Scientist: The target is an L,D-transpeptidase from Paracoccaceae.

Target sequence: MVASGVAMLTLPYRADALTGPVSWQDHFETLENGAMLADTQARTLHVWGSDGSIHRLYPIAPPSGGRPLWRGHTQVVRKVVGPSWRPAPDLAARVPGLPGVIPPGPDNPLGSHALYLDWQGLRIHGRGENPRLRHAGEGISLANEHIAELFPLTRIGMPVKVL

Starting minibinder: MTRAEQFIELLREQEARGINMATVSDEELDAFIDGFFAKVPPSPELIREVKAFLAENPGLSDDQRSLLLYLIVRIREKLAQ

A model of the two together, with the target as the first chain:
């Protein structure tokens, strides 16, 4: 998967080259609260800081399991370090012995951090180590190292566009 | 008192006890909201009230705004069940 981008200013993290330019101005009216663009086809999350001088790229995995992908504008409404996870009722019915709440840790499909969006259950989150729950997180996932780096750059109200 | 104002008043009661509901665990926050729903059932009308309250009250703290936005998420989750 190749993410598209123009030459970055002097950023500490440089994105991989992409097939076309990606400008925050094409997607957002302002960077007052920063912005994130999740390109689920390119499997890339673009992150801009509030002054536009920071533009970081992270590899992502889109929501899995054949679910319809929500697309559009949303925003960060809650941020959690070490999230707990409550399996959906249909998953709980299919996996005997699954706890009602999975605490933070390697078995938790949300991984080390979660950003909750104002669209119904959608999260930007890390990854767990339990292969039985690999696709259960229901959101856009990043490696734990990447979301740990991303997390302090985000704030409540930060706009997020999902393509 | 509107239902959105009732929720804010509950948050203020927690703040008076030194508890910021924006920073508690997911389990604690969800239990708090479920307690609110026991008295104020989720509905599309409640979503409209909370959105109107957010628009009419630009002076809300960032934490209060976050909690009201999260309340809307929880209402939508309940209505989808």
């Amino acid at each position: 998967m190749v993410a598209s981008g123009v030459a970055m200013l002097t950023l500490p993290y440089r994105a991989d080259a992409l097939t076309g330019p990606v400008s925050w101005q094409d997607h957002f009216e302002t960077l007052e609260n920063g912005a994130m663009l999740a390109d689920t086809q390119a499997r890339t999350l673009h992150v801009w800081g509030s002054d536009g001088s920071i533009h970081r790229l992270y590899p992502i995995a889109p929501p899995s399991g054949g679910r319809p992908l929500w697309r559009g504008h949303t925003q960060v409404v809650r941020k959690v370090v070490g999230p707990s996870w409550r399996p959906a009722p249909d998953l709980a019915a299919r996996v005997p012995g699954l706890p009602g709440v999975i605490p933070p840790g390697p078995d938790n499909p949300l991984g080390s951090h979660a950003l909750y969006l104002d669209w119904q259950g959608l999260r930007i989150h890390g990854r767990g180590e339990n292969p039985r729950l690999r696709h259960a997180g229901e959101g856009i996932s990043l490696a734990n190292e990447h979301i740990a780096e991303l997390f302090p750059l985000t704030r409540i109200g930060m706009p997020v566009k999902v393509l | 008192m509107t239902r959105a104002e009732q929720f804010i008043e509950l948050l203020r009661e927690q703040e008076a006890r030194g508890i910021n509901m924006a920073t508690v665990s997911d389990e604690e926050l969800d239990a708090f909201i479920d307690g609110f729903f026991a008295k104020v059932p989720p509905s599309p009308e409640l979503i409209r009230e909370v959105k109107a309250f957010l628009a009419e009250n630009p002076g809300l703290s960032d934490d209060q705004r976050s909690l009201l936005l999260y309340l809307i998420v929880r209402i939508r989750e309940k209505l989808a069940q």

The structures here are computed, and every effect on binding is a prediction drawn from them, not a measurement.

Compared with the starting binder, our parent, does a design with p.Glu27Arg and p.Arg76Gln bind better?

Colleague: No, predicted binding declines. In the parent, Glu27 in helix 2 hydrogen-bonds to target Ser84, and Arg76 in helix 4 to the backbone of target Asp118. The variant cannot be placed reliably, and either the charge reversal or the shorter glutamine could be responsible.

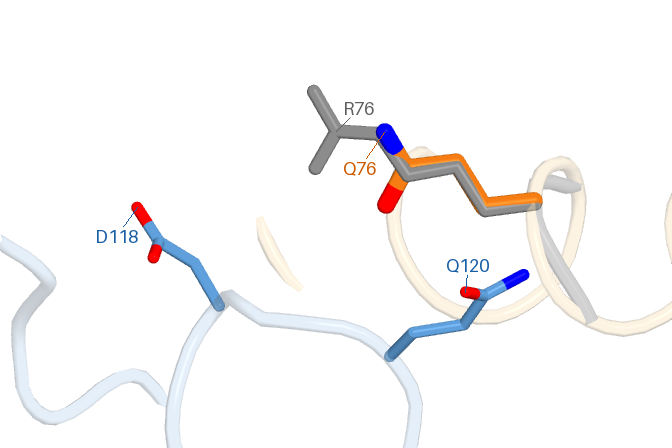
p.Arg76Gln overlaid on the parent's pose near Asp118 and Gln120, with the old side chain gray, the new one orange and target residues blue. The close-ups each come from a single predicted structure, whose polar contacts are dashed; a bond that most other predictions lack is treated as absent in the text.

Scientist: What happens to binding with p.Asp62Glu?

Colleague: Predicted binding increases greatly. Asp62, in helix 4, has no steady target contact, whereas Glu62 hydrogen-bonds to the backbone of target Ile156 and packs against that residue. The extra methylene probably supplies the reach. Binder Asp26 also gains packing against target Tyr116. This design becomes the parent.

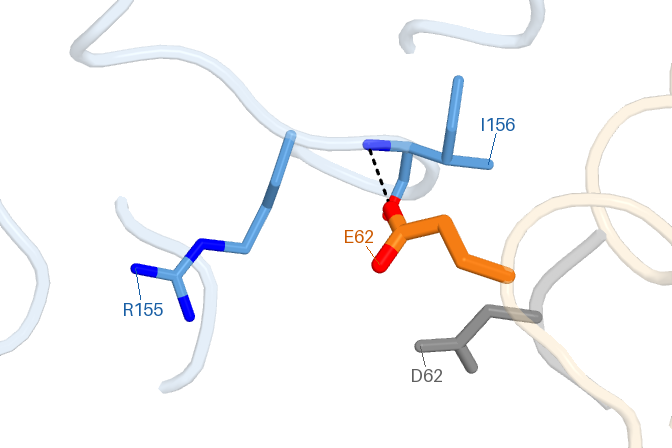
p.Asp62Glu beside target Arg155 and Ile156.

Scientist: Suppose someone swaps in p.Leu69Thr. Is that an upgrade?

Colleague: No, a large predicted downgrade. Leu69, in helix 4, rests against Gln75 and Val77 on a target strand. With threonine, no dependable pose emerges, perhaps because a shorter, more polar side chain covers that patch poorly.

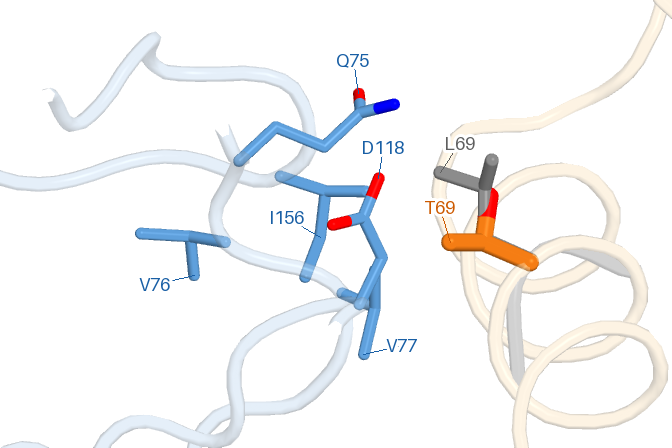
p.Leu69Thr overlaid on the parent's pose near target Gln75, Val77 and Asp118.

Scientist: Are p.Glu15Ala and p.Glu56Arg likely to make the binder stickier?

Colleague: Yes, it is predicted to be stickier, and both edits carry forward. These positions, in helices 1 and 3, have no steady target contact before or after, so contacts don't explain the gain. The binder becomes less negative, which might matter, but neither edit can be credited alone.

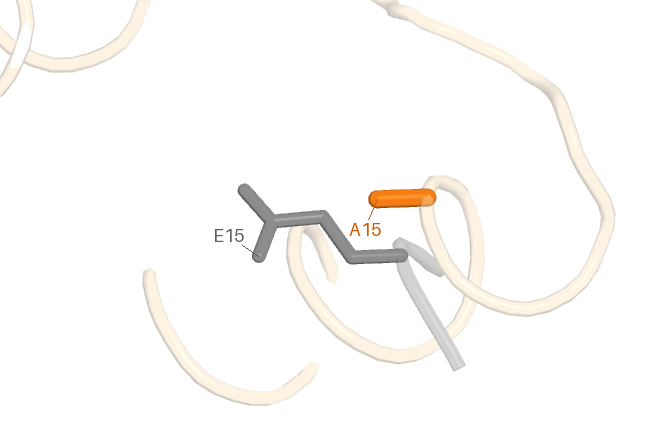
p.Glu15Ala, with no target residue close enough to show.

Scientist: Against this new parent, does p.Glu62Thr improve binding?

Colleague: No, predicted binding declines sharply, and the binder's placement becomes uncertain. Threonine, like the original aspartate, is probably too short to reproduce glutamate's hydrogen bond and packing with target Ile156.

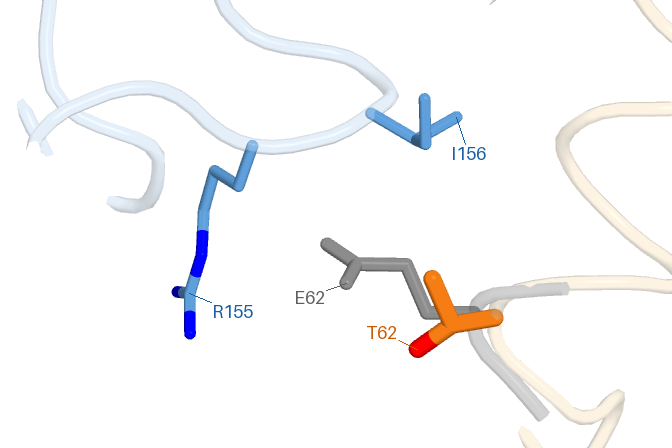
p.Glu62Thr near target Arg155 and Ile156.

Scientist: If we introduce p.Ala22Asn and p.Asp26Tyr, what happens?

Colleague: Predicted binding decreases steeply. The parent's loop residue Ala22 hydrogen-bonds through its backbone to target Arg78. Asp26, in helix 2, forms a salt bridge with that arginine, and both hydrogen-bonds to and packs against target Tyr116. The variant has no trustworthy pose. Trading a carboxylate for a bulky ring is a plausible cause, though the loop edit may contribute.

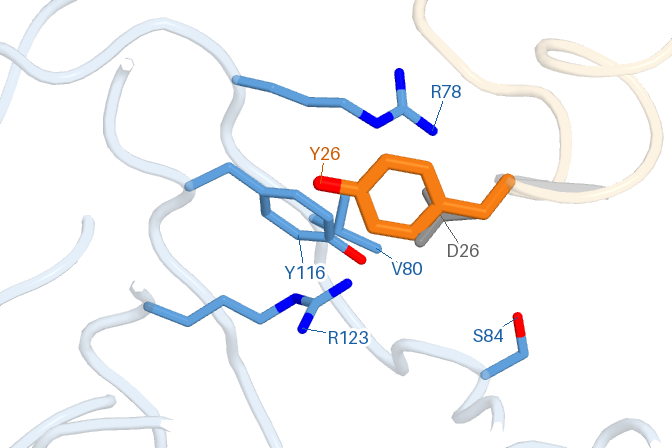
p.Asp26Tyr overlaid on the parent's pose near target Arg78, Ser84 and Tyr116.

Scientist: Would p.Asp30Gln with p.Val73Trp be an upgrade?

Colleague: No, a major downgrade in the predictions. Position 30, in helix 2, trades a salt bridge with target Arg86 for a hydrogen bond to target Gln120. In helix 4, Val73 lies against target Asp118, while Trp73 also reaches target Val77.

The whole binder shifts, possibly to accommodate the larger ring. Its Thr23 picks up target Val80 and Ser84, and its Ser25 meets target Trp85. However, Asp26 loses its hydrogen bond to target Tyr116, and Glu62 lets go of target Ile156. The new contacts apparently don't repay those losses.

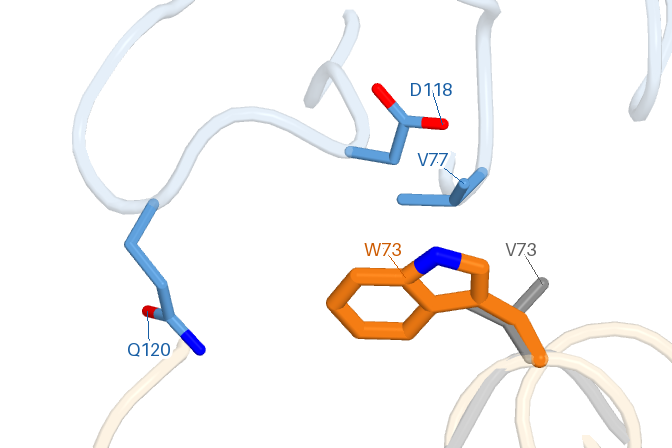
p.Val73Trp near target Val77, Asp118 and Gln120, with the parent overlaid on the new pose.

Scientist: Is p.Asp26Ala likely to make it stickier?

Colleague: No, it is predicted to be far less sticky, with no clear binding position. Alanine's methyl group can neither pair with target Arg78 nor hydrogen-bond to target Tyr116. As a lone edit, this suggests that Asp26 is an anchor.

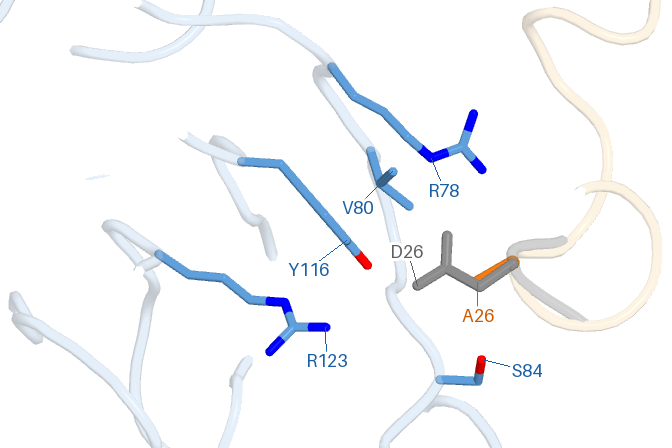
p.Asp26Ala overlaid on the parent's pose near target Arg78, Ser84 and Tyr116.

Scientist: Does the version with p.Leu29Phe and p.Tyr70Gly bind better than the parent?

Colleague: No, computed binding is much weaker. Leu29 in helix 2 and Tyr70 in helix 4 both press against target Arg78, and the variant's pose is unresolved. Phenylalanine may crowd the site, while glycine removes a ring and tends to destabilize helices. Their effects can't be separated here.

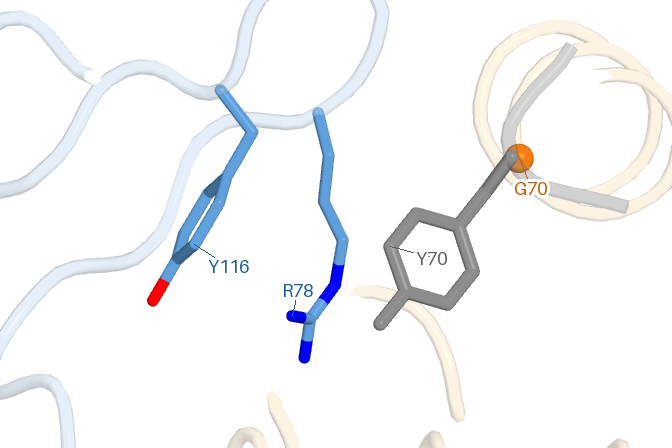
p.Tyr70Gly beside target Arg78 and Tyr116.

Scientist: What does p.Glu62Trp do to binding?

Colleague: Predicted binding drops heavily, leaving no convincing pose. Tryptophan is large, but lacks the flexible, carboxylate-tipped chain with which glutamate engages target Ile156. Taken with aspartate and threonine, it suggests this position needs both reach and a suitable hydrogen-bond acceptor.

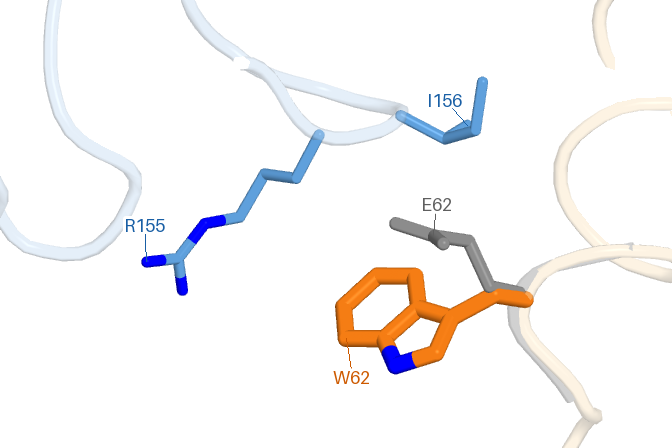
p.Glu62Trp overlaid on the parent's pose near target Arg155 and Ile156.

Scientist: Suppose we use p.Asp26Asn. Is that an upgrade?

Colleague: No, the predicted downgrade is large. Asparagine still hydrogen-bonds to target Arg78 and Tyr116 and still packs against the tyrosine, but the salt bridge is gone. Since the shape barely changes, negative charge appears to be what counts, consistent with the alanine and tyrosine designs.

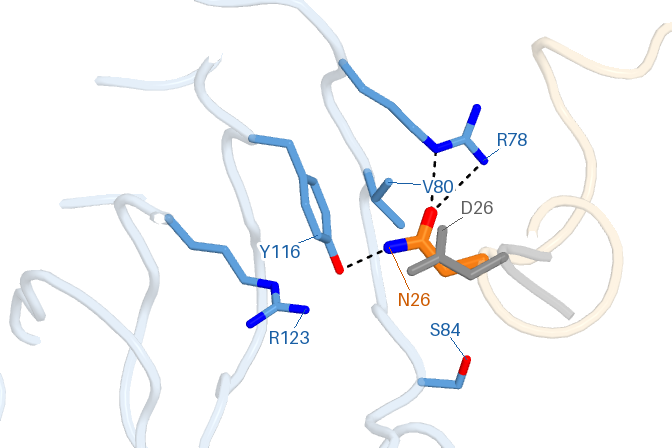
p.Asp26Asn near target Arg78, Ser84 and Tyr116.

Scientist: Is p.Val24Ser likely to make the binder stickier?

Colleague: No, predicted binding is about unchanged, so the parent keeps valine. This loop position hydrogen-bonds to target Arg78 through its backbone, which serine does too. That probably explains the tolerance.

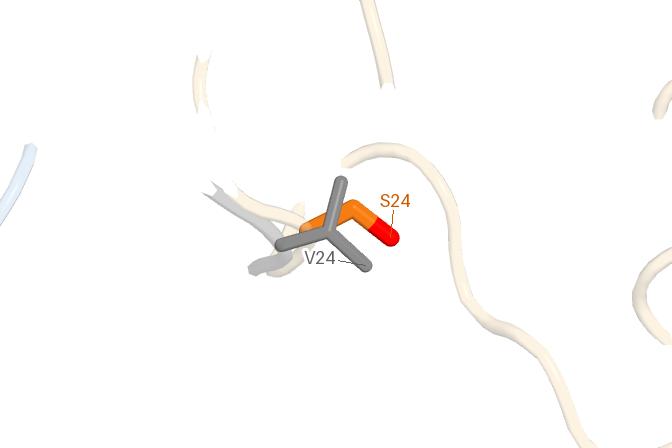
p.Val24Ser, with no target residue drawn.

Scientist: Compared with the parent, does p.Leu11Val improve binding?

Colleague: Yes, predicted binding improves, making this the new parent. Neither side chain at this helix 1 position steadily contacts the target, and binder Glu77 actually loses its packing against target Gln120. The contacts leave the gain unexplained.

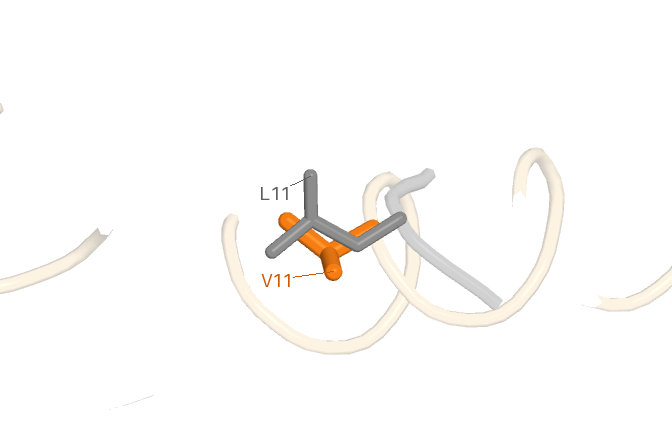
p.Leu11Val, with no target residue near enough to show.

Scientist: What happens with p.Arg76His and p.Glu77Leu?

Colleague: Predicted binding decreases markedly, and the docking becomes unreliable. In the parent's helix 4, Arg76 hydrogen-bonds to the backbone of target Asp118, while Glu77 only grazes target Gln120. Histidine, like glutamine earlier, may lack arginine's reach, but each comes with a second edit, so that remains unproven.

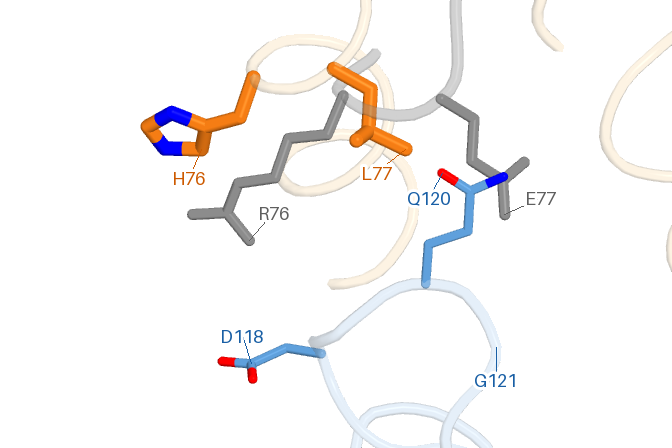
p.Arg76His and p.Glu77Leu near target Asp118, Gln120 and Gly121.

Scientist: Would swapping in p.Arg65Ser and p.Leu69Ala be an upgrade?

Colleague: No, a severe predicted downgrade, without a credible pose. In the parent's helix 4, Arg65 leans on target Ile156, and Leu69 covers target Gln75 and Val77. Both replacements offer less packing surface. That fits the threonine result at position 69, although the loss of Arg65 may also matter.

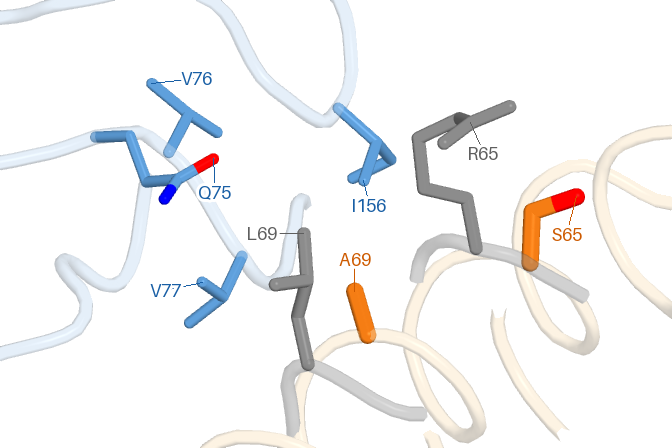
p.Arg65Ser and p.Leu69Ala near target Gln75, Val77 and Ile156.

Scientist: Which design is best overall?

Colleague: The one combining p.Leu11Val, p.Glu15Ala, p.Glu56Arg and p.Asp62Glu. It is predicted to bind far better than the starting binder, and its modeled interface is confident.

Its sequence is: MTRAEQFIELVREQAARGINMATVSDEELDAFIDGFFAKVPPSPELIREVKAFLARNPGLSEDQRSLLLYLIVRIREKLAQ

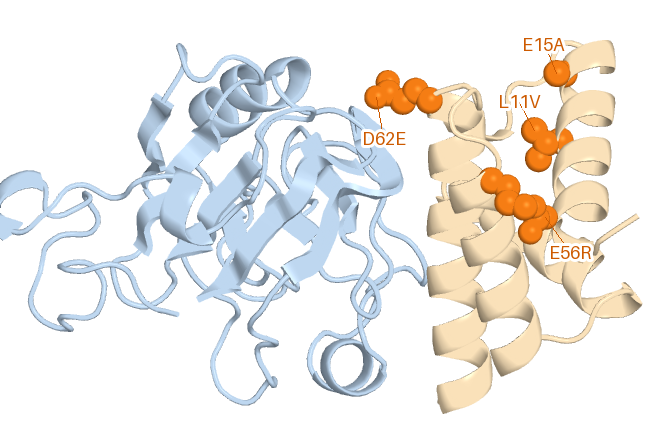
The final complex, with the target pale blue, the binder pale orange and side chains that differ from the start as orange spheres.

Scientist: So what does this target want from a binder?

Colleague: The predictions favor surrounding target Arg78 with a negatively charged Asp26, backbone hydrogen bonds from positions 22 and 24, and packing from Leu29 and Tyr70. Asp26 and Tyr70 also engage target Tyr116. Nearby, binder Glu27 meets target Ser84, Arg86 and Val101.

Along helix 4, they favor glutamate at position 62 to reach the backbone of target Ile156, and leucine's hydrophobic bulk at 69 against target Gln75 and Val77. Binder Arg65 and Ser66 add packing against Ile156, with Ser66 also hydrogen-bonding to the Val77 backbone. Binder Val73 and Arg76 engage target Asp118.

The predictions argue most clearly against neutralizing Asp26, shrinking Leu69, or replacing Glu62 with something short or bulky. Enlarging Val73, shortening Arg76 and removing the Tyr70 ring look risky too, though that evidence comes only from paired edits. Position 24 tolerates serine, and edits away from the interface can help even when no contact explains why.